# Side-Chain Swaps in a Minibinder Facing a PTS Sugar Transporter IIB Subunit

The target is the PTS sugar transporter subunit IIB from Holdemania filiformis. Its binding site sets a mixed chemical problem. One side is a loop, Arg9 to Thr14, rich in polar groups and exposed backbone, with the positive charge of Arg9 at its start. The other side is largely nonpolar, with Pro56, Pro81, Phe84, Met86 and Met87 grouped around Gly85, while Gln57, Gln82 and Arg20 add polar or charged spots. A binder has to satisfy both characters at once.

The binder is an 81-residue helical minibinder that meets this site with its second and third helices. All structures and effects described here are computed: they come from a structure prediction model's view of the interface, and no experiment has confirmed them.

Target sequence: MLKIALVCRFGASTSIFAQRIAEAAGNRKMDVVVDAFPEDKLKSIYKQYDIVLFGPQIQYRLESILKEMPEDFTNYMNIEPQVFGMMDGETALNKALEKIEKA

Starting binder sequence, the first baseline: MSAVERYKALLRRLKARIARIRRRARRAPVSERTRNTVLDTADERDVILTAFIDDPNPSEENLRIVYFRVRRILRGLERRV

A model of the two together, with the target as the first chain:
Amino acid sequence: MLKIALVCRFGASTSIFAQRIAEAAGNRKMDVVVDAFPEDKLKSIYKQYDIVLFGPQIQYRLESILKEMPEDFTNYMNIEPQVFGMMDGETALNKALEKIEKA
Amino acid sequence: MSAVERYKALLRRLKARIARIRRRARRAPVSERTRNTVLDTADERDVILTAFIDDPNPSEENLRIVYFRVRRILRGLERRV
């Protein structure tokens, strides 16, 4: 079972996008769980997930976020704002899998 | 004017509309939860619109989709403030 954490400043759109990623995984019959979190939960949850996806609202803070995270936090990526805006769960899932594969 | 440039102009008008929503939300007689939801949603849509506007080679179809999707969201925000 693959676990993806979607971290964004705002929960409502984030929850919908998480659902779109999960739907894309379901269509491929992949066993994937996608959970959404606010930024302030990142430290407490990141070890429970195979990858963290950052939503567009908080990407400008990424450098600051990484300075506060332990050194073992390495499996993360930004979601392109256009992918998020299109609610393109397929592209988000593909990019997440590529990142995990390269890790 | 190309369809791409027409849609980008429409997206720029949505950004102006977002600015007006933000000003109304700051002073509206609504709960702090509602105010923060409206402001956070408006900010999120603004980041997304900027990315589509700044894309040098956008899909015309994607510009059209994001335009109508964001417009609907903004109408929802306007009703709340």

## 1. Asn62 and Ile65

The first candidate carries two swaps on helix 3 of the binder: tyrosine in place of Asn62 and arginine in place of Ile65. In the baseline, both residues lie against the target's Met86. Taken together, the two swaps appear to disfavor binding strongly in the prediction, and the baseline stands. The model does not settle on a reliable placement, so the new contacts cannot be read. Arginine brings charge to a nonpolar contact, which may contribute, but the pair does not show which swap matters more.

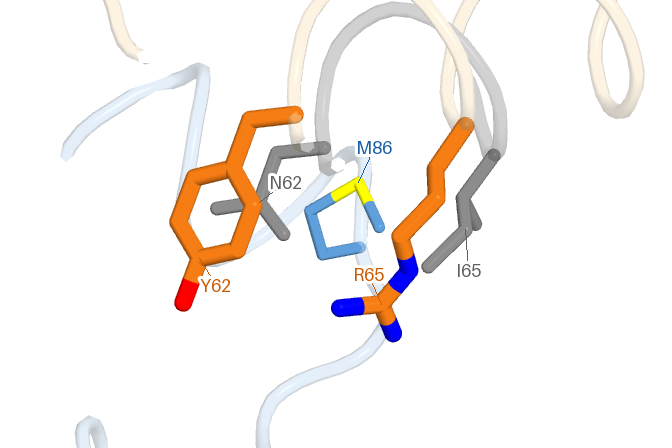
Asn62 and Ile65 (gray) and their replacements Tyr62 and Arg65 (orange), with the target's Met86 in blue. Each close-up shows one of several predicted models, with close polar atoms joined by dashes; only those that persist from model to model count as bonds in the text.

## 2. Arg45 and Ala51

This candidate puts leucine in place of Arg45 and arginine in place of Ala51, both on helix 2. Arg45 makes only slight contact with the target's Ser13 and Phe84, whereas Ala51 sits against Pro81. Seemingly, the double variant's predicted affinity for the target is far lower than that of the baseline, which is kept. Its pose is too uncertain to interpret. A long, charged side chain where a small alanine meets a proline is a plausible source of trouble, though the effect of leucine at 45 is not separated from it.

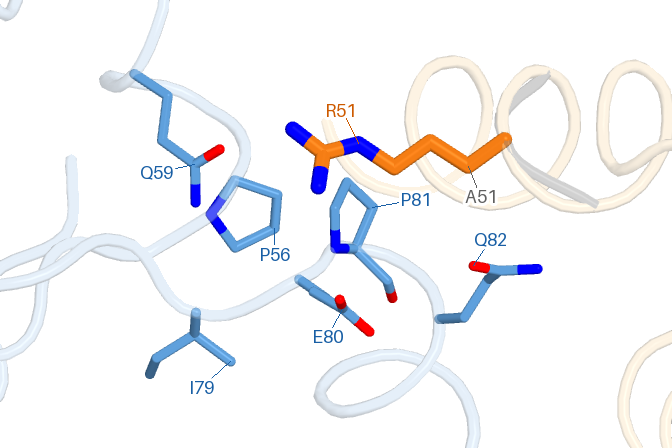
Arginine in place of Ala51, laid onto the earlier design's pose, with the target's Pro81, Gln82 and neighboring residues.

## 3. Asp40 and Asn62

Here lysine stands in place of Asp40 on helix 2, and histidine in place of Asn62 on helix 3. Asp40 forms a salt bridge with the target's Arg9, lies against Phe10 and makes a hydrogen bond from its own backbone to Gln57. Asn62 touches Met86. Per the model, binding after this pair of swaps moves downward relative to the baseline, which remains in place. No dependable pose emerges. Lysine would bring a positive charge towards Arg9, a likely source of repulsion, but histidine at 62 may share in the loss.

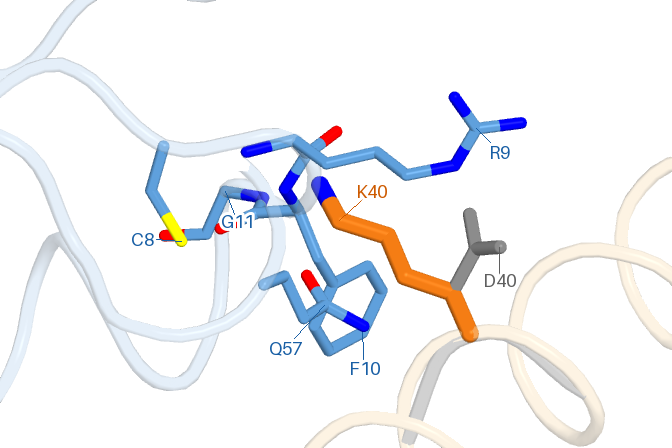
Lysine in place of Asp40, laid onto the earlier design's pose, with the target's Arg9, Phe10 and Gln57 among the residues drawn.

## 4. Phe52

A single swap puts serine in place of Phe52, the helix 2 residue whose ring rests on the target's Gln82 and Met86. With the baseline as reference, this swap lowers predicted affinity for the target by a large margin, and phenylalanine stays. The variant's placement is not trustworthy enough to list contacts. Serine is small and polar, so it probably cannot replace the nonpolar surface that the aromatic ring offers Met86.

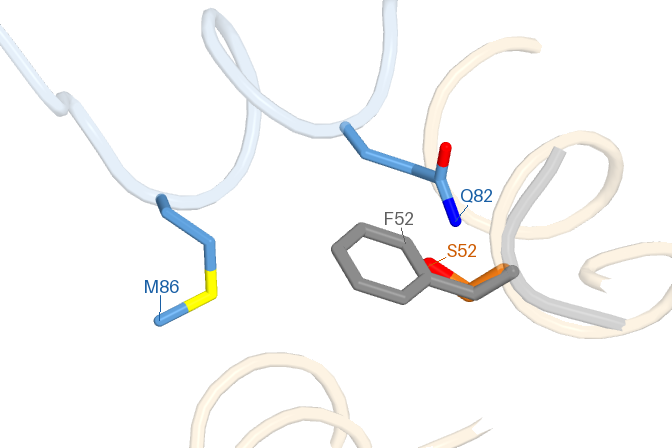
Serine in place of Phe52, laid onto the earlier design's pose, with the target's Gln82 and Met86.

## 5. Asp40

Isoleucine now takes the place of Asp40, without any change at Asn62. The residue being replaced holds the salt bridge with the target's Arg9, the contact with Phe10 and the backbone hydrogen bond to Gln57. Judged against the baseline, the variant's predicted hold on the target is neither clearly firmer nor looser, and aspartate is retained. Ile40 rests on Arg9 and keeps the backbone hydrogen bond, while the binder's Asp43 gains a hydrogen bond to Gln57. These contacts may offset the lost salt bridge.

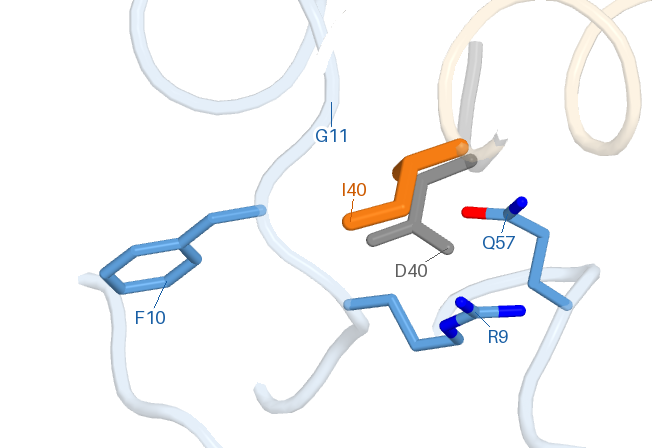
Isoleucine in place of Asp40, with the target's Arg9, Phe10, Gly11 and Gln57.

## 6. Ala51 and Arg69

Two asparagines enter together, one in place of Ala51 on helix 2 and one in place of Arg69 on helix 3. Ala51 lies against the target's Pro81; the side chain of Arg69 hydrogen-bonds to the backbone of Gly85 and Met86. Taken as a pair, the swaps appear to disfavor binding in the prediction, so neither is carried forward. The pose is again unreliable. Asparagine is shorter than arginine and may not reach the same backbone groups, but the share owed to position 51 is unknown.

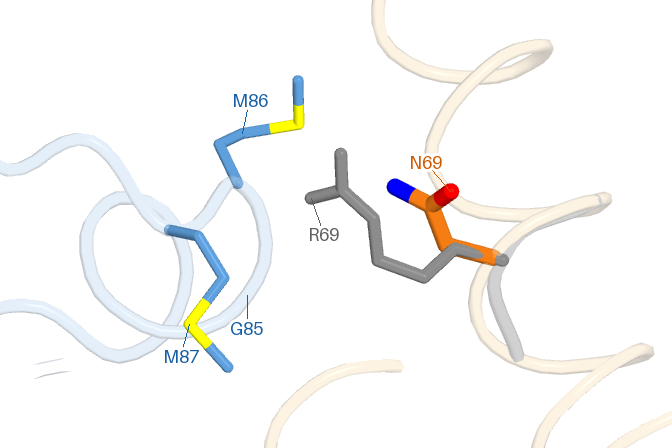
Asparagine in place of Arg69, laid onto the earlier design's pose, with the target's Gly85, Met86 and Met87.

## 7. Arg45

This candidate has tryptophan in place of Arg45, the helix 2 residue that only grazes the target's Ser13 and Phe84. Seemingly, the variant's predicted affinity for the target is much higher than that of the baseline, and Trp45 becomes part of the new baseline. The tryptophan hydrogen-bonds to Ser13 and lies against Ser13, Gly85 and Met87, while the binder's Ile48 gains contact with Pro56. A broad aromatic side chain with a polar ring nitrogen likely suits this junction of polar loop and nonpolar surface.

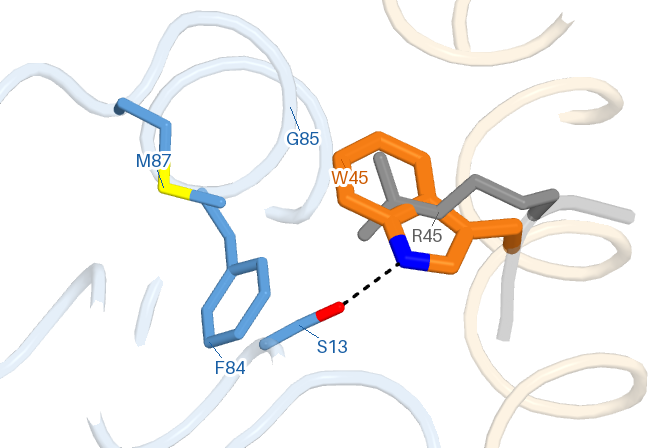
Tryptophan in place of Arg45, with the target's Ser13, Phe84, Gly85 and Met87.

## 8. Ile65

Arginine replaces Ile65 on helix 3, this time as a lone swap. Ile65 sits against the target's Met86. Per the model, binding after this swap moves downward relative to the baseline, and isoleucine remains. Arg65 still touches Met86, so contact alone does not account for the loss. The likely reason is that a charged side chain is a poorer partner for methionine than a nonpolar one.

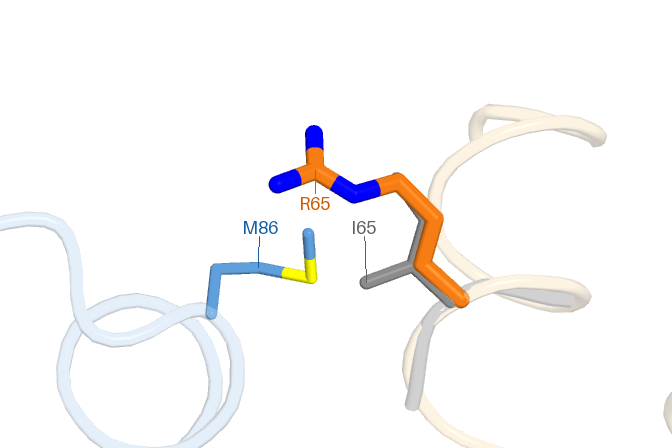
Arginine in place of Ile65, with the target's Met86.

## 9. Asn62

Threonine comes in for Asn62, which also lies against the target's Met86 from helix 3. With the baseline as reference, the swap lowers predicted affinity for the target, and asparagine is kept. Thr62 maintains the contact with Met86. The listed contacts therefore do not explain the drop.

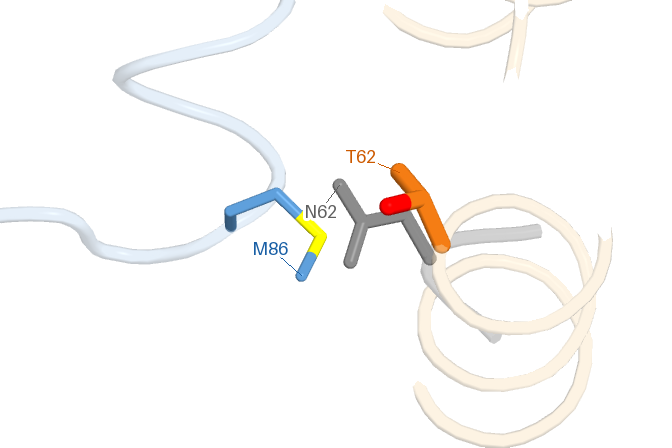
Threonine in place of Asn62, with the target's Met86.

## 10. Arg69

Histidine is placed at Arg69. In the baseline, this arginine's side chain hydrogen-bonds to the backbone of the target's Gly85 and Met86 and rests on Met87, despite sitting close to the like charge of Arg20. Judged against the baseline, the variant's predicted hold on the target is much looser, so Arg69 stays. His69 only brushes Gly85, although the binder's Ala51 gains a backbone hydrogen bond to Gln82. The shorter side chain probably gives up more than that new bond returns.

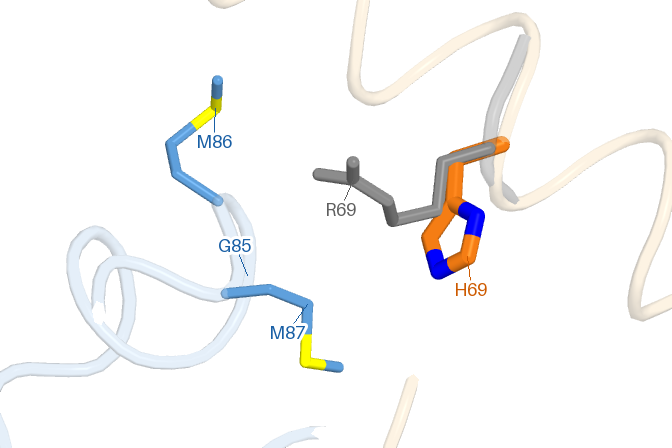
Histidine in place of Arg69, with the target's Gly85, Met86 and Met87.

## 11. Ile48 and Val66

This candidate combines valine in place of Ile48 on helix 2 with leucine in place of Val66 on helix 3. Ile48 lies against the target's Pro56, Pro81, Phe84 and Gly85, whereas Val66 has only a faint contact with Gly85. Taken together, the swaps appear to favor binding in the prediction, and both enter the baseline. Val48 keeps only Phe84, but Leu66 rests on Gly85, Trp45 gains Phe84 and Val47 gains Gln57. Redistributed nonpolar contact may explain the gain, which cannot be assigned to either swap alone.

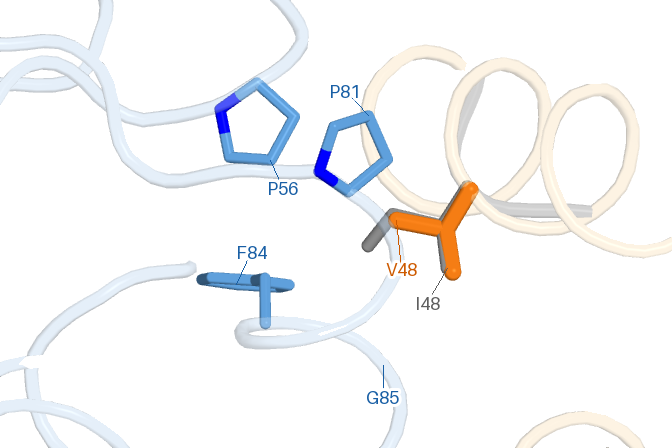
Valine in place of Ile48, with the target's Pro56, Pro81, Phe84 and Gly85.

## 12. Val47

Glutamine goes in place of Val47, a helix 2 residue that touches the target's Pro56 and Gln57. Seemingly, the variant's predicted affinity for the target is lower than that of the baseline, which is unchanged. Gln47 still meets Gln57 but loses Pro56, and the binder's Asp43 loses its own contact with Gln57. A polar side chain is probably a weaker match for the proline than valine is.

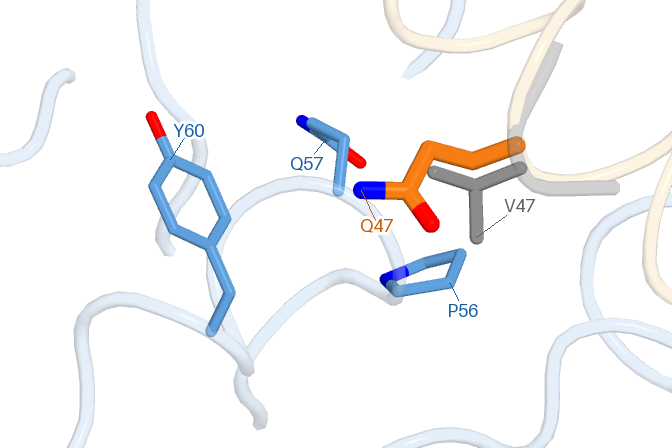
Glutamine in place of Val47, with the target's Pro56, Gln57 and Tyr60.

## 13. Glu44 and Phe52

Arginine in place of Glu44 is paired with glutamate in place of Phe52, both on helix 2. Glu44 lies against the target's Ser13, Pro56, Gln57 and Phe84, and its side chain hydrogen-bonds to the backbone of Gln57. Phe52 covers Gln82 and Met86. Per the model, binding after these swaps moves sharply downward relative to the baseline, which is retained. The interface cannot be placed with confidence. Glutamate lacks the nonpolar ring that meets Met86, a probable handicap, but the cost of Arg44 is not isolated.

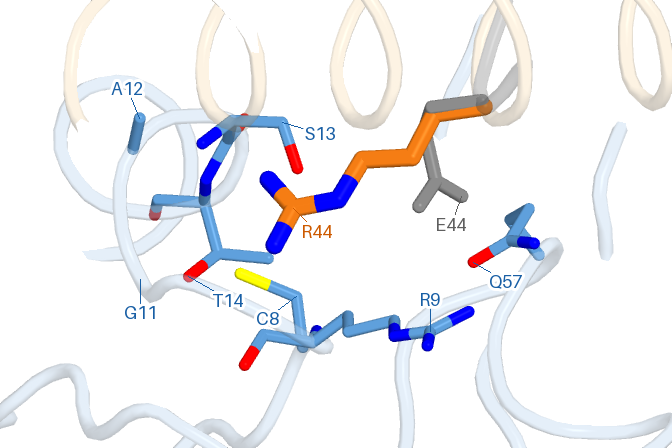
Arginine in place of Glu44, laid onto the earlier design's pose, with the target's Arg9 to Thr14 loop, Cys8 and Gln57.

## 14. Arg69

Alanine now stands in place of Arg69, whose side chain hydrogen-bonds to the backbone of the target's Gly85 and rests on Met87, near Arg20. With the baseline as reference, the swap greatly lowers predicted affinity for the target, and arginine is kept. The variant yields no pose firm enough to analyze. Alanine removes the hydrogen-bonding group and most of the side chain's length, which likely outweighs any relief from the nearby like charge.

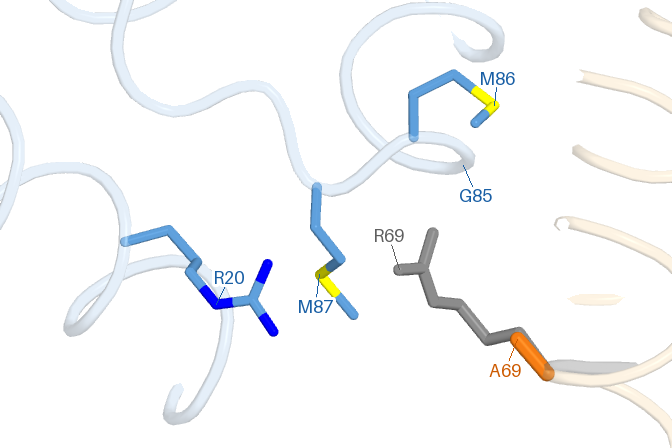
Alanine in place of Arg69, laid onto the earlier design's pose, with the target's Arg20, Gly85, Met86 and Met87.

## 15. Glu44 and Phe52

Methionine in place of Glu44 comes with leucine in place of Phe52. As before, Glu44 touches the target's Ser13, Pro56, Gln57 and Phe84 and bonds to the Gln57 backbone, while Phe52 meets Gln82 and Met86. Judged against the baseline, the double variant's predicted hold on the target is looser, and neither swap is adopted. Met44 loses Ser13 and the hydrogen bond; Leu52 loses Met86. The binder's Asp43 gains a salt bridge with Arg9. Losing polar contact at 44 and aromatic surface at 52 may both count.

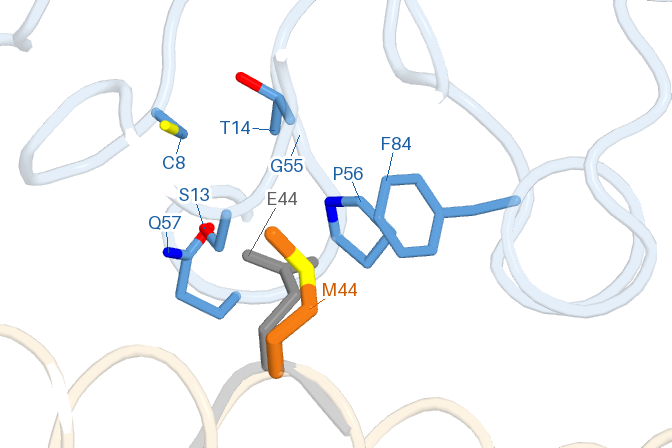
Methionine in place of Glu44, with the target's Ser13, Pro56, Gln57 and Phe84 among the residues drawn.

## 16. Asp43

Histidine replaces Asp43, a helix 2 residue that lies against the target's Gln57. Taken on its own, this swap appears to disfavor binding in the prediction, and aspartate remains. His43 still touches Gln57, and the binder's Asp40 even gains a salt bridge with Arg9 and a backbone hydrogen bond to Gln57. The contacts leave the decline unexplained.

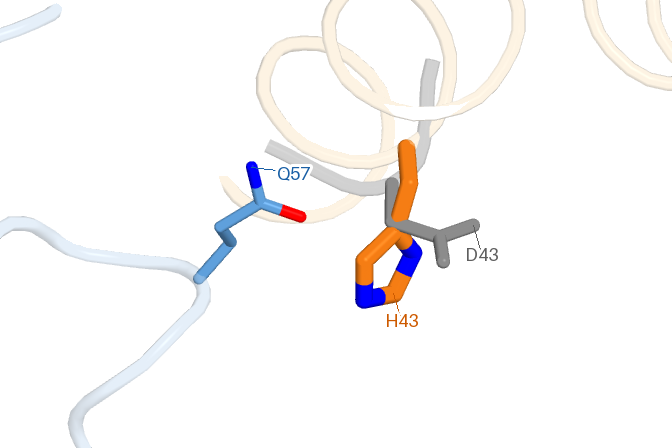
Histidine in place of Asp43, with the target's Gln57.

## 17. Asp43

At the same position, alanine takes the place of Asp43 and its contact with the target's Gln57. Seemingly, the variant's predicted affinity for the target is about the same as that of the baseline, so aspartate is left in place. Ala43 also rests on Gln57. The negative charge at 43 is probably not essential here.

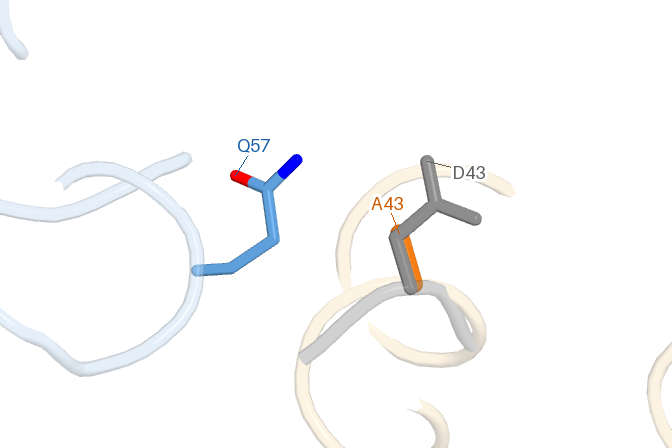
Alanine in place of Asp43, with the target's Gln57.

## 18. Glu44

Glutamine is swapped in for Glu44 alone. The glutamate lies against the target's Ser13, Pro56, Gln57 and Phe84, and its side chain hydrogen-bonds to the backbone of Gln57. Per the model, binding after this swap moves upward relative to the baseline, and Gln44 is carried forward. It keeps the bond to the Gln57 backbone and adds one to Ser13, though it gives up Pro56. The binder's Asp40 gains hydrogen bonds to Ser13 and to the backbone of Phe10, plus contact with Ala12, while Asp43 loses Gln57. A neutral, polar side chain seems to fit this spot better than a charged one.

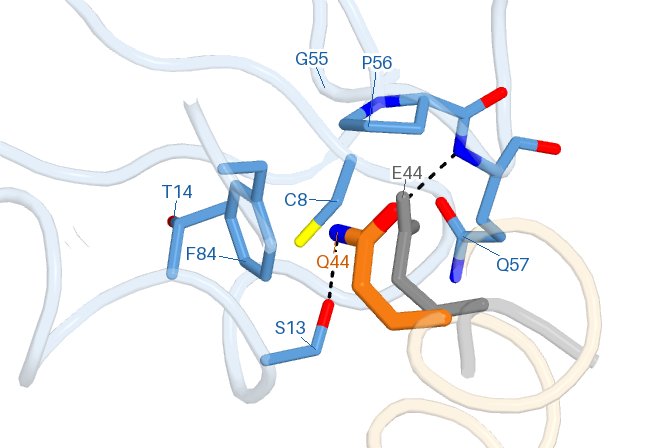
Glutamine in place of Glu44, with the target's Ser13, Pro56, Gln57 and Phe84 among the residues drawn.

## 19. Trp45

Glutamate is placed at Trp45, which lies against the target's Phe84, Gly85 and Met87. With the baseline as reference, the swap lowers predicted affinity for the target, and tryptophan stays. Glu45 makes only marginal contact with Phe84, and the binder's Leu66 loses Met86. Arg69 also no longer sits close to Arg20. A small, charged side chain likely cannot supply the nonpolar cover that tryptophan gives.

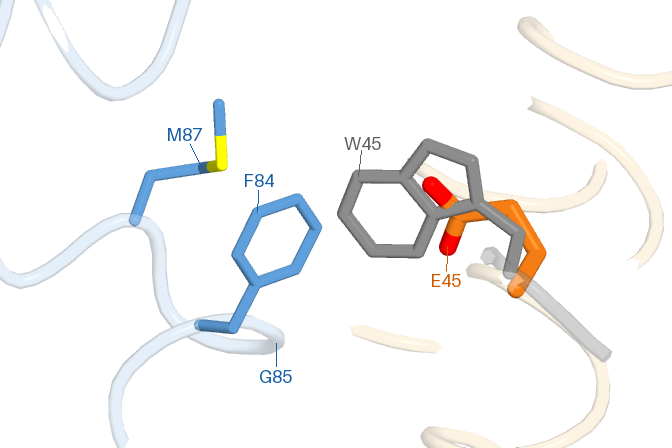
Glutamate in place of Trp45, with the target's Phe84, Gly85 and Met87.

## The best design

The best design is the baseline that holds after the last candidate. It carries Gln44, Trp45, Val48 and Leu66, and its predicted binding is far better than that of the starting design.

Final binder sequence: MSAVERYKALLRRLKARIARIRRRARRAPVSERTRNTVLDTADQWDVVLTAFIDDPNPSEENLRILYFRVRRILRGLERRV

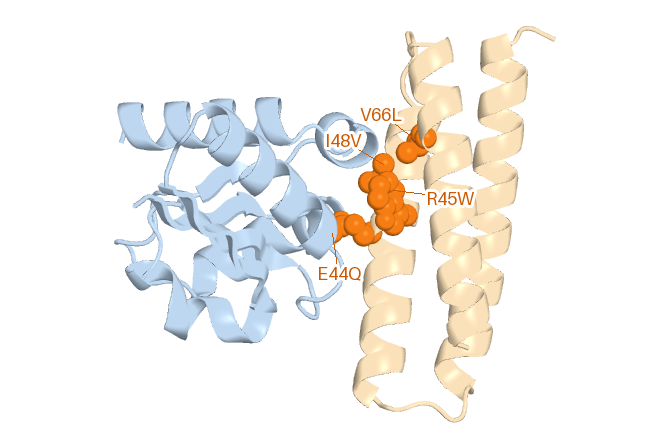
The whole final complex, with the target in pale blue, the binder in pale orange and the side chains that differ from the start as orange spheres.

## What this target wants from a binder

The predictions favor a binder whose second helix spans both halves of the site. Towards the polar loop, position 44 favors a neutral side chain that can hydrogen-bond: glutamine does better than glutamate. Asp40 bonds extensively with the loop in the final design, yet isoleucine is neutral there in the starting design, so an acid is not a proven requirement. Lysine at 40 looks risky beside Arg9, although it is tested only alongside another swap. Position 43 tolerates alanine but not histidine.

Towards the nonpolar half, position 45 favors tryptophan, and glutamate is a poor substitute. Position 47 favors valine over glutamine near Pro56. Position 52 favors phenylalanine: serine alone is very costly, and the paired swaps to glutamate and leucine also fare badly. On helix 3, position 65 favors isoleucine over arginine against Met86, and asparagine at 62 outperforms threonine for reasons the contacts do not reveal.

Arg69 is the exception to avoiding charge. Its long side chain reaches the backbone at Gly85, and histidine or alanine there is strongly disfavored, even with Arg20 nearby. The benefit of Val48 and Leu66 is known only for the two together, and the small Ala51 beside Pro81 is tested only in losing pairs. Overall, the predictions favor nonpolar surface over Phe84, Met86 and Met87, neutral polar groups at Ser13 and Gln57, and no added charge where a nonpolar side chain already fits.